# Side-chain swaps in a minibinder against antibiotic biosynthesis monooxygenase

The target is antibiotic biosynthesis monooxygenase from Burkholderiales.

Target sequence: MILEVVDIKIPAGQQAPFEEAVARGLSTVISRAKGFKGYRIKHSIESPERYLVMIEWETLEDHTVGFRGSPAFAEWRAIVGPFFAAPPSVEHFTSVG

Starting binder: NNANEENAVELSEELIEELAEEVLEKFKIYWKEEGGNLEKALEKMTLAAMELLKKYGPVSIRSQDRLFWAATKLAVKYAKENQ

Computed backbone of the complex, before any changes:
């Protein structure tokens, strides 16, 4: 199990349309990807324009090779990309506890 | 992939910015070819970026992500301005 964490900043005032778009992208595009195991999205209390999108993958390669090399990656970026105020940061984590 | 990440090439931020601009120029071509279809143009752009990265050997996951998202931000801005 690998956790992908995407740290997204959006323009001020775009919270509602972004939340609709990211939920749609997660539920319709990401959820169909090979190795997808679940997602959560969190909205920062301290930074109202900041979100964490957390995606569980069975393997790192399911995300970095499989998903990234598929048409789904472009589909995902077309849905959420218009909302980025800055390029998001992406990191991958393993479980410790 | 995981076994080789320790030996992967890290691209500098400056090089990533230069490559993202190069990838954007390809995106502009694809965007016109695809009749302003953002998803299809981004798909072609991703393939072009992957091909470009081959020049640098096995590029790290971090550097790949940085390039893809930097280029994506430029591309969606271009598409919005040219609708």
């Amino acid at each position: 199990m690998i956790l992908e964490v995407v740290d997204i900043k959006i323009p001020a005032g775009q919270q509602a349309p972004f939340e609709e778009a990211v939920a749609r992208g997660l539920s319709t595009v990401i959820s169909r990807a090979k190795g997808f195991k679940g997602y959560r999205i969190k909205h920062s209390i301290e930074s109202p324009e900041r979100y964490l999108v957390m995606i569980e993958w069975e393997t790192l390669e399911d995300h970095t090779v499989g998903f990234r090399g598929s048409p789904a990656f472009a589909e995902w970026r077309a849905i959420v990309g218009p909302f980025f105020a800055a390029p998001p940061s992406v990191e991958h984590f393993t479980s410790v506890g | 992939n995981n076994a080789n990440e320790e030996n992967a090439v890290e691209l500098s931020e400056e090089l990533i910015e230069e490559l993202a601009e190069e990838v954007l120029e390809k995106f502009k071509i694809y965007w016109k070819e695809e009749g302003g279809n953002l998803e299809k143009a981004l798909e072609k752009m991703t393939l072009a970026a992957m091909e470009l990265l081959k020049k640098y050997g096995p590029v790290s996951i971090r550097s790949q992500d940085r390039l893809f998202w930097a280029a994506t931000k430029l591309a969606v801005k271009y598409a919005k301005e040219n609708q």

All structures and binding outcomes here are computed predictions, not laboratory measurements.

## Step 1: G35K

Binder G35 sits in a loop, with no lasting target contact. So here's the deal with the G35K variant: it is predicted to bind about the same. The lysine finds no partner either, which probably explains the indifference. The starting design remains the incumbent.

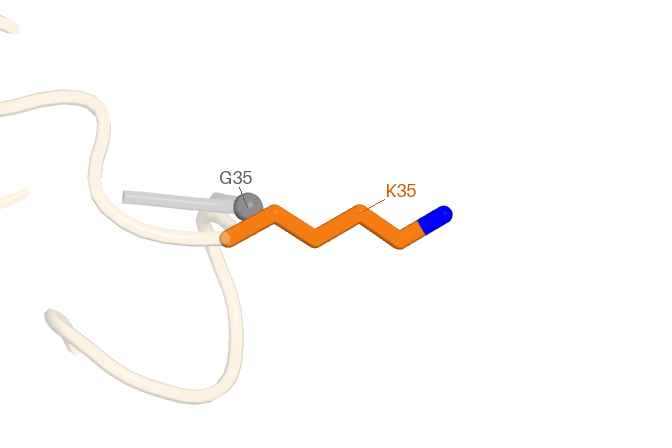
G35K, with no target residue near enough to draw; close-ups show old side chains in gray, new ones in orange and target residues in blue. These views use one predicted model apiece and draw its polar contacts as dashes; the text goes by what most predictions agree on, which may be fewer bonds.

## Step 2: N2K

Binder loop residue N2 touches target L60 and makes a backbone hydrogen bond with target E61. The binder is changed by N2K, and what follows for predicted binding is no net effect. Lysine gives up both contacts, so they appear dispensable. The swap is dropped.

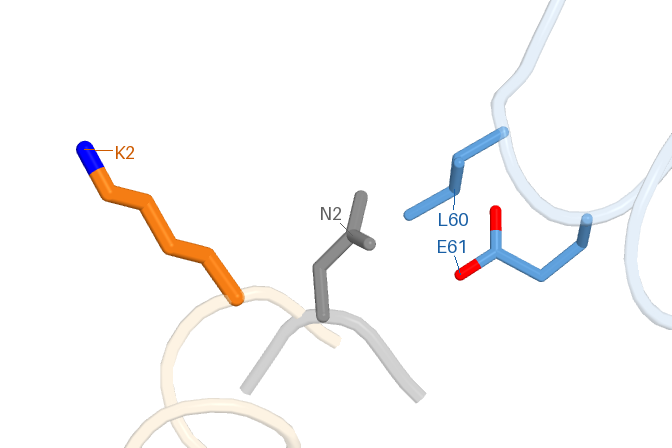
N2K beside target L60 and E61.

## Step 3: Q64K/F68N

In binder helix 3, Q64 hydrogen-bonds to target R68, while F68 rests against target R68 and F73. The Q64K/F68N change decreases the binder's predicted affinity. K64 has no stable partner, N68 reaches only target F73, and binder M50 also loses target R68. Putting a positive charge near arginine and removing an aromatic ring could each hurt. Neither swap is kept.

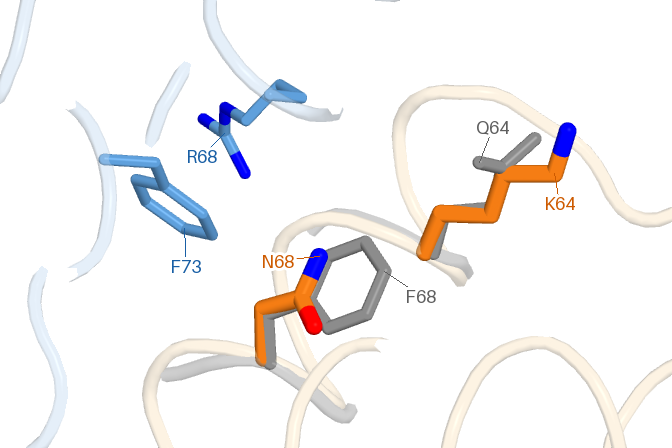
Q64K/F68N with target R68 and F73.

## Step 4: E39Q/D65Q

E39, in binder helix 2, touches target A74 and the like-charged E75. D65, in helix 3, forms a salt bridge with target R68 and touches target V90. With E39Q/D65Q introduced, computed affinity falls sharply. The binder can no longer be placed reliably. Losing the salt bridge may contribute, but the two swaps cannot be separated. The incumbent stands.

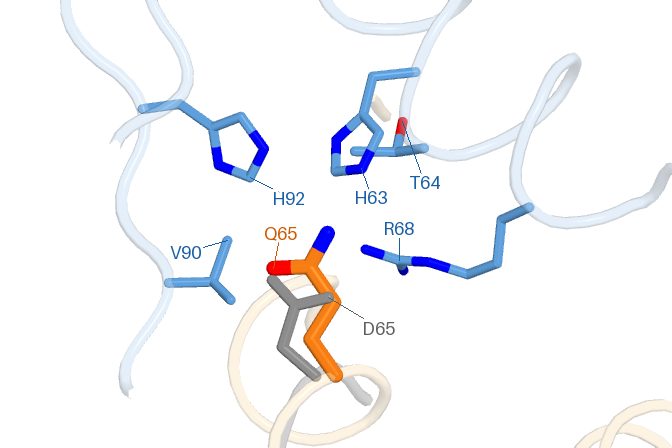
D65Q laid onto the incumbent's pose, near target T64, R68 and V90.

## Step 5: D65V

Binder D65, the partner of target R68 and V90, now becomes a small hydrophobic residue. Where D65V is made, predicted affinity climbs steeply, and the variant becomes the incumbent.

The pose shifts, with V65 lying against target P87 and P88. Binder E39 leaves target E75, gaining a salt bridge with target R24 and contact with A78. Binder L42 gains target P82, while binder L38 loses target A78. The benefit may come from this whole rearrangement, which trades a charge repulsion for an attraction, as much as from valine's fit against the prolines.

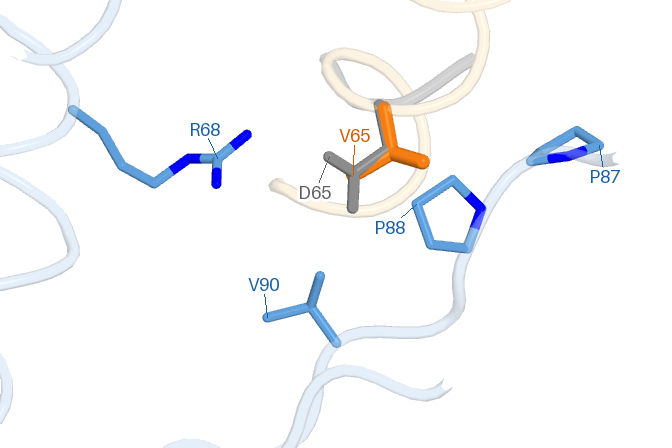
D65V, with the old binder laid onto the new pose, near target R68, P87, P88 and V90.

## Step 6: E43T/W69F

E43, in binder helix 2, touches target A74 and the like-charged E75. W69, in helix 3, covers the target's F84–P87 loop and hydrogen-bonds to the F84 backbone. The E43T/W69F variant is predicted to bind far worse. It adopts a different pose, with T43 at target P87 and F69 at target A74 and E75. The positions have effectively traded patches, suggesting that at least one helps orient the binder. Both swaps are dropped.

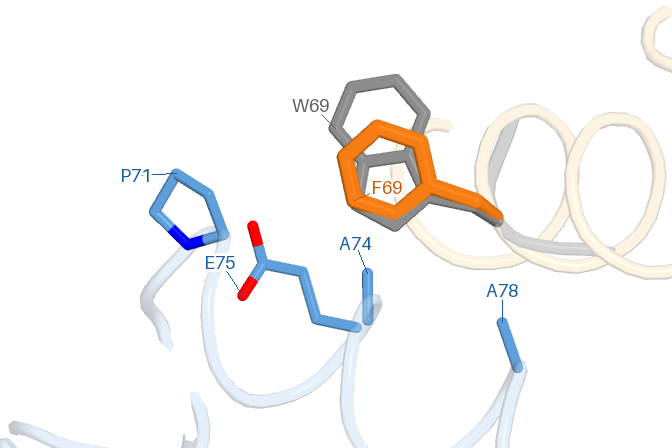
W69F, with the old binder laid onto the new pose, near target P71, A74, E75 and A78.

## Step 7: E5L

Binder loop residue E5 only grazes target L60. What follows from E5L is no net change in modelled binding. Leucine settles against L60, a natural hydrophobic pairing, but this peripheral contact seems to add little. The incumbent stays.

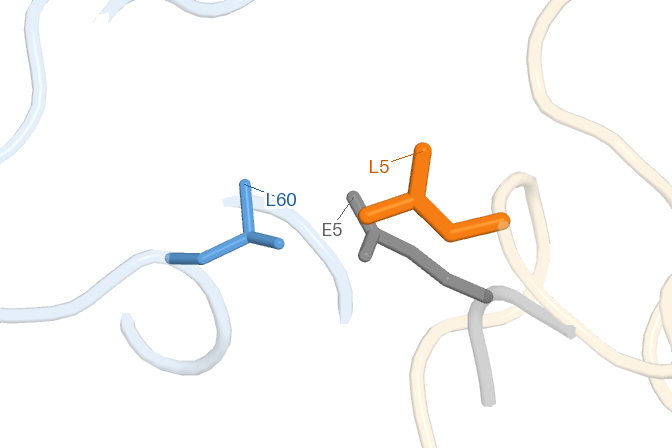
E5L beside target L60.

## Step 8: T46V

T46, in binder helix 2, lies against target F73, A74 and R77. The T46V change greatly decreases predicted affinity and is discarded. No dependable pose emerges. Valine has nearly threonine's shape, so the missing hydroxyl may matter, although the incumbent shows no hydrogen bond from it to the target.

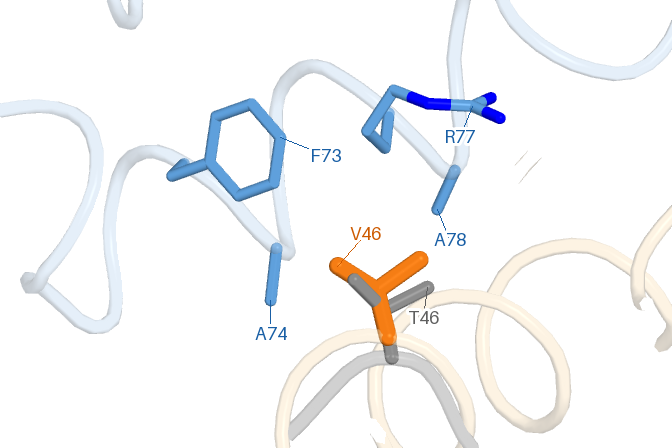
T46V laid onto the incumbent's pose, near target F73, A74, R77 and A78.

## Step 9: E18K/W69F

E18, in binder helix 1, has no regular target partner; binder W69 covers the target's F84–P87 loop. With E18K/W69F introduced, computed affinity holds steady. F69 covers the same residues without the backbone hydrogen bond, so aromatic contact appears sufficient. This casts suspicion on E43T, alone or in combination, in step 6. Neither swap is kept.

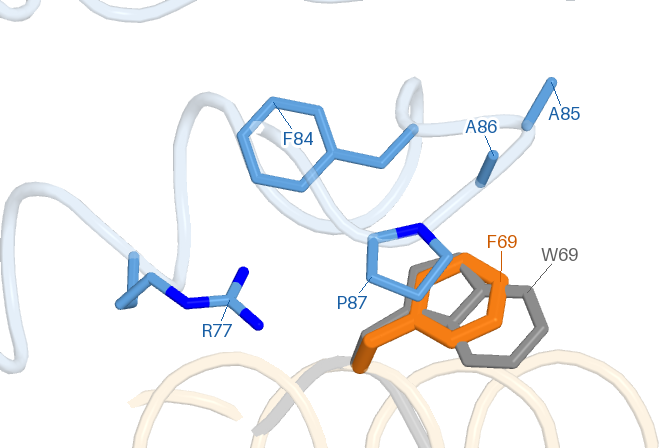
W69F with target R77 and F84 through P87.

## Step 10: E43Y/I61E

Binder E43 touches target A74 and E75, and I61, in helix 3, nestles against target T64, R68 and V90. Where E43Y/I61E is made, predicted affinity drops steeply. There is no trustworthy pose to inspect. A charge in isoleucine's partly nonpolar site could be costly, as could tyrosine's bulk. The incumbent stands.

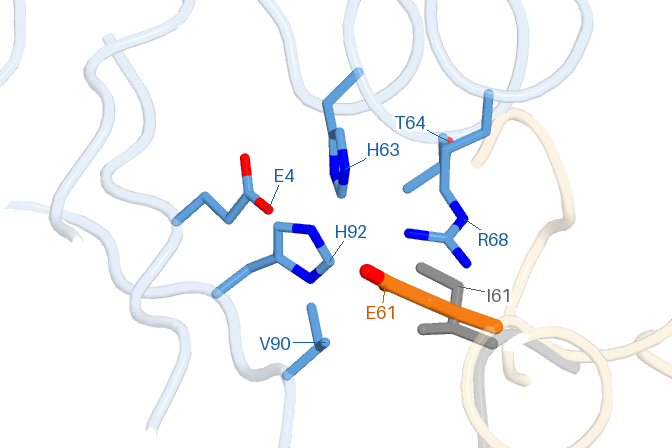
I61E laid onto the incumbent's pose, near target T64, R68, V90 and H92.

## Step 11: E13D/V65D

E13, in binder helix 1, makes no lasting target contact, while binder V65 rests on target P87 and P88. Here's the deal with E13D/V65D: it is predicted to bind better, and it becomes the incumbent.

D13 also stays off the target. The restored D65 now forms salt bridges with both target R68 and R77 and touches P88. Binder E39 gains target I79, and binder F68 trades a backbone hydrogen bond with target R77 for packing against it. Binder M50 loses target S70. Aspartate plausibly suits the shifted pose because it reaches both arginines, though this step does not isolate it.

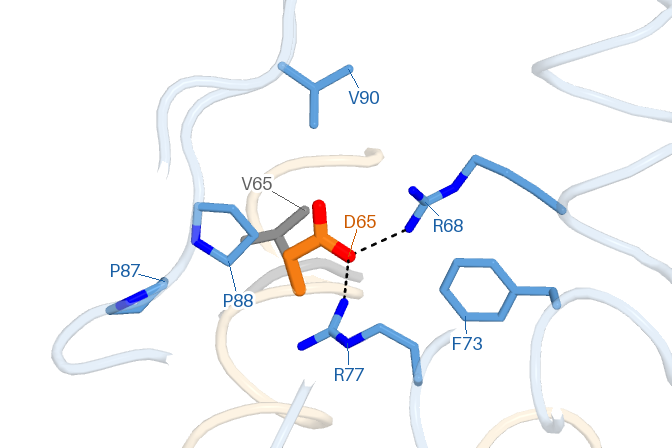
V65D among target R68, R77, P87 and P88.

## Step 12: F68W/T72Y

In binder helix 3, F68 touches target F73 and R77, and T72 touches target P82. The binder is changed by F68W/T72Y, with no net effect on expected binding. W68 meets target R77 and G81, and Y72 adds a hydrogen bond to the P82 backbone. Losses elsewhere may offset this: binder M50 leaves target F73, binder R66 leaves target P87, and binder W69 loses its hydrogen bond. The pair is dropped.

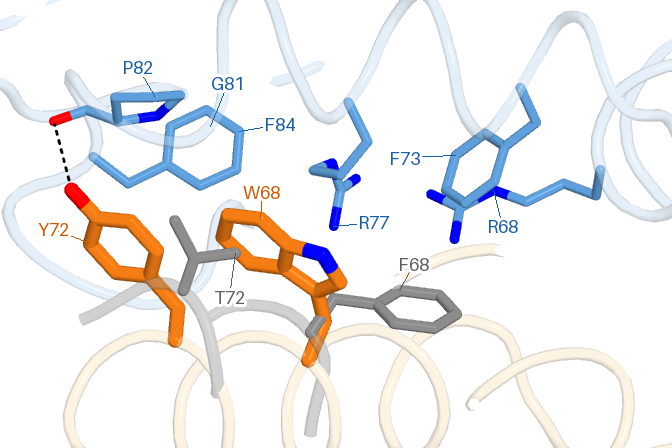
F68W/T72Y with target F73, R77, G81 and P82.

## Step 13: A3K/F68I

Binder loop residue A3 has no stable partner, and binder F68 leans on target F73 and R77. The A3K/F68I change does not appreciably alter predicted affinity. K3 stays free and I68 keeps both partners, though binder M50 loses target G69. An aliphatic side chain apparently serves in place of the ring. The incumbent stays.

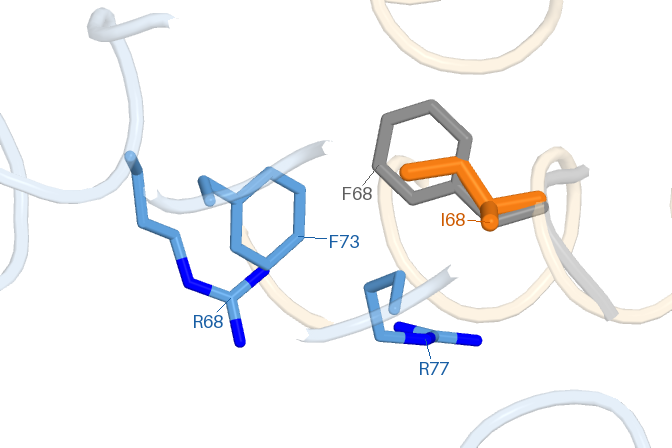
F68I with target R68, F73 and R77.

## Step 14: T46I/D65Q

Binder T46 touches target F73 and A74, while binder D65 bridges target R68 and R77. With T46I/D65Q introduced, modelled affinity falls sharply. I46 keeps its neighbours and adds target R77, but Q65 merely brushes target R68, R77, P88 and V90. The lost salt bridges are a likely cause, yet isoleucine also resembles the valine of step 8, so either swap could contribute. Both are discarded.

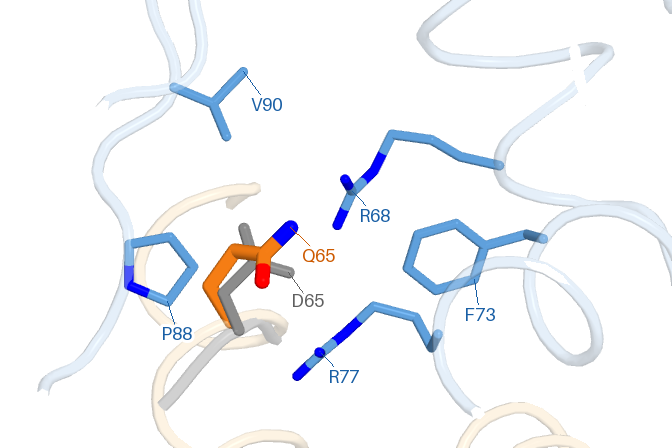
D65Q among target R68, R77, P88 and V90.

## Step 15: E43I

Binder E43 sits against target A74 and the like-charged E75. Where E43I is made, predicted affinity is preserved. Isoleucine keeps both contacts without the repulsion, but binder E39 loses target I79 and binder M50 loses target F73. These effects may cancel, or the repulsion may simply be mild. The swap is not kept.

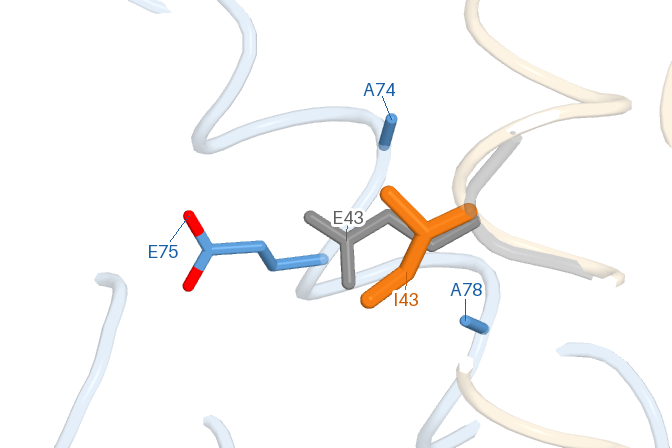
E43I beside target A74, E75 and A78.

## Step 16: T46Y

Binder T46, against target F73 and A74, becomes a large aromatic residue. The T46Y variant is predicted to bind about the same. Y46 lies along target A74, R77 and A78, while binder T72 loses target P82. The site evidently has room. Tyrosine and threonine share a hydroxyl that valine and isoleucine lack, but the contacts do not show why that would matter. The incumbent stands.

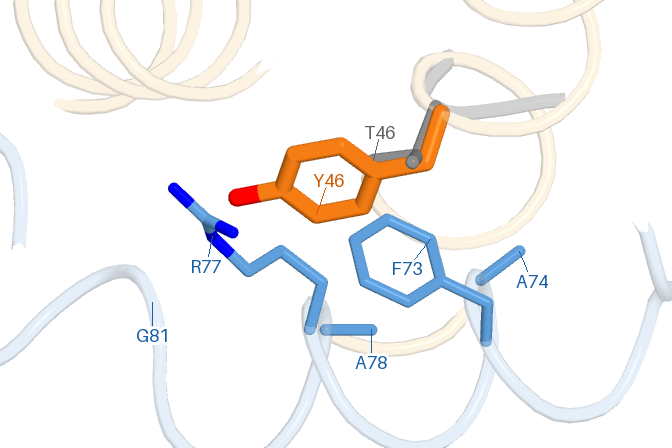
T46Y with target F73, A74, R77 and A78.

## Step 17: I61H/F68Y

Binder I61 touches target T64, R68 and V90, and binder F68 touches target F73 and R77. What follows from I61H/F68Y is no net effect on computed binding. H61 gives up only V90, and Y68 keeps both partners. Both sites seem to accept polar groups on side chains that still supply packing surface. Neither swap is carried forward.

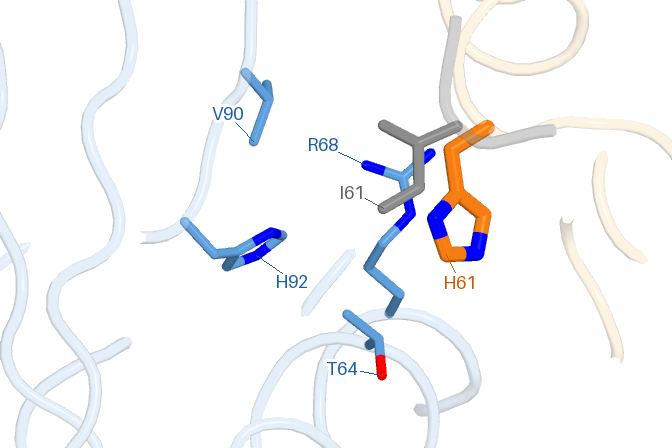
I61H with target T64, R68, V90 and H92.

## Step 18: A3E/W69F

Binder A3 makes no lasting contact, and binder W69 spans the target's F84–P87 loop. The A3E/W69F change leaves predicted affinity essentially unaltered. E3 finds no partner, and F69 again covers the loop without a hydrogen bond, supporting the idea that the ring matters most. The incumbent stays.

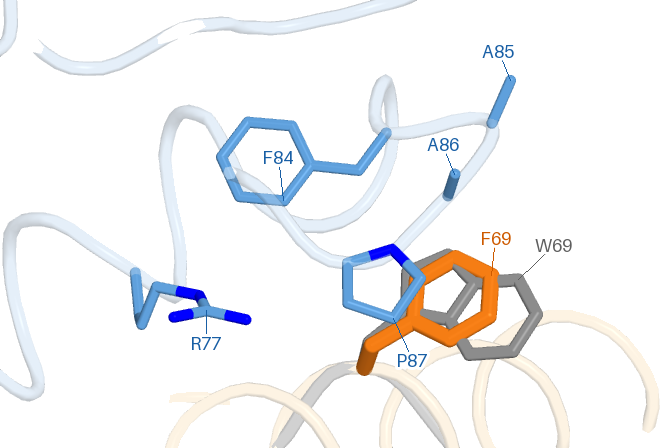
W69F beside target R77 and F84 through P87.

## The resulting design

The best design overall comes from step 11: NNANEENAVELSDELIEELAEEVLEKFKIYWKEEGGNLEKALEKMTLAAMELLKKYGPVSIRSQDRLFWAATKLAVKYAKENQ

It is predicted to bind far better than the start, with a confidently modelled interface. Yet because position 65 returns to aspartate, the only net swap is E13D, which has no stable target contact. The gain accompanies a shifted pose, but the contacts do not explain how E13D would produce it, so it deserves caution.

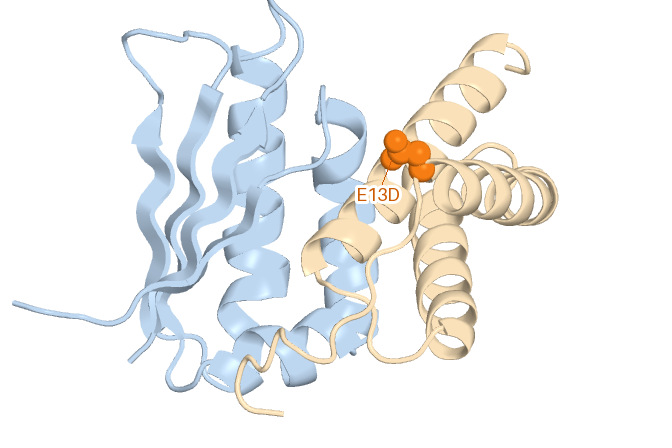
The final complex, with the target pale blue, the binder pale orange and the E13D side chain as orange spheres.

## What this target wants

The predictions favor an interface carried by binder helices 2 and 3, with acids facing the target's arginines: E39 at target R24, and D65 between target R68 and R77. Binder Q64 adds a hydrogen bond to target R68. Valine is a workable alternative at 65.

Around these charges, they favor an aromatic ring at binder 69 over the target's F84–P87 loop, a sizeable hydrophobic or aromatic residue at 68, and isoleucine or histidine at 61. In helix 2, position 46 takes threonine or tyrosine and 43 takes glutamate or isoleucine, while the untested L42, L47 and M50 supply nonpolar contact.

The clearest swap to avoid is T46V. D65Q, Q64K/F68N and E43Y/I61E also look unfavorable, as may E39Q, E43T and T46I, although all appear only in pairs. The swaps tried in the binder's loops bring no predicted gain.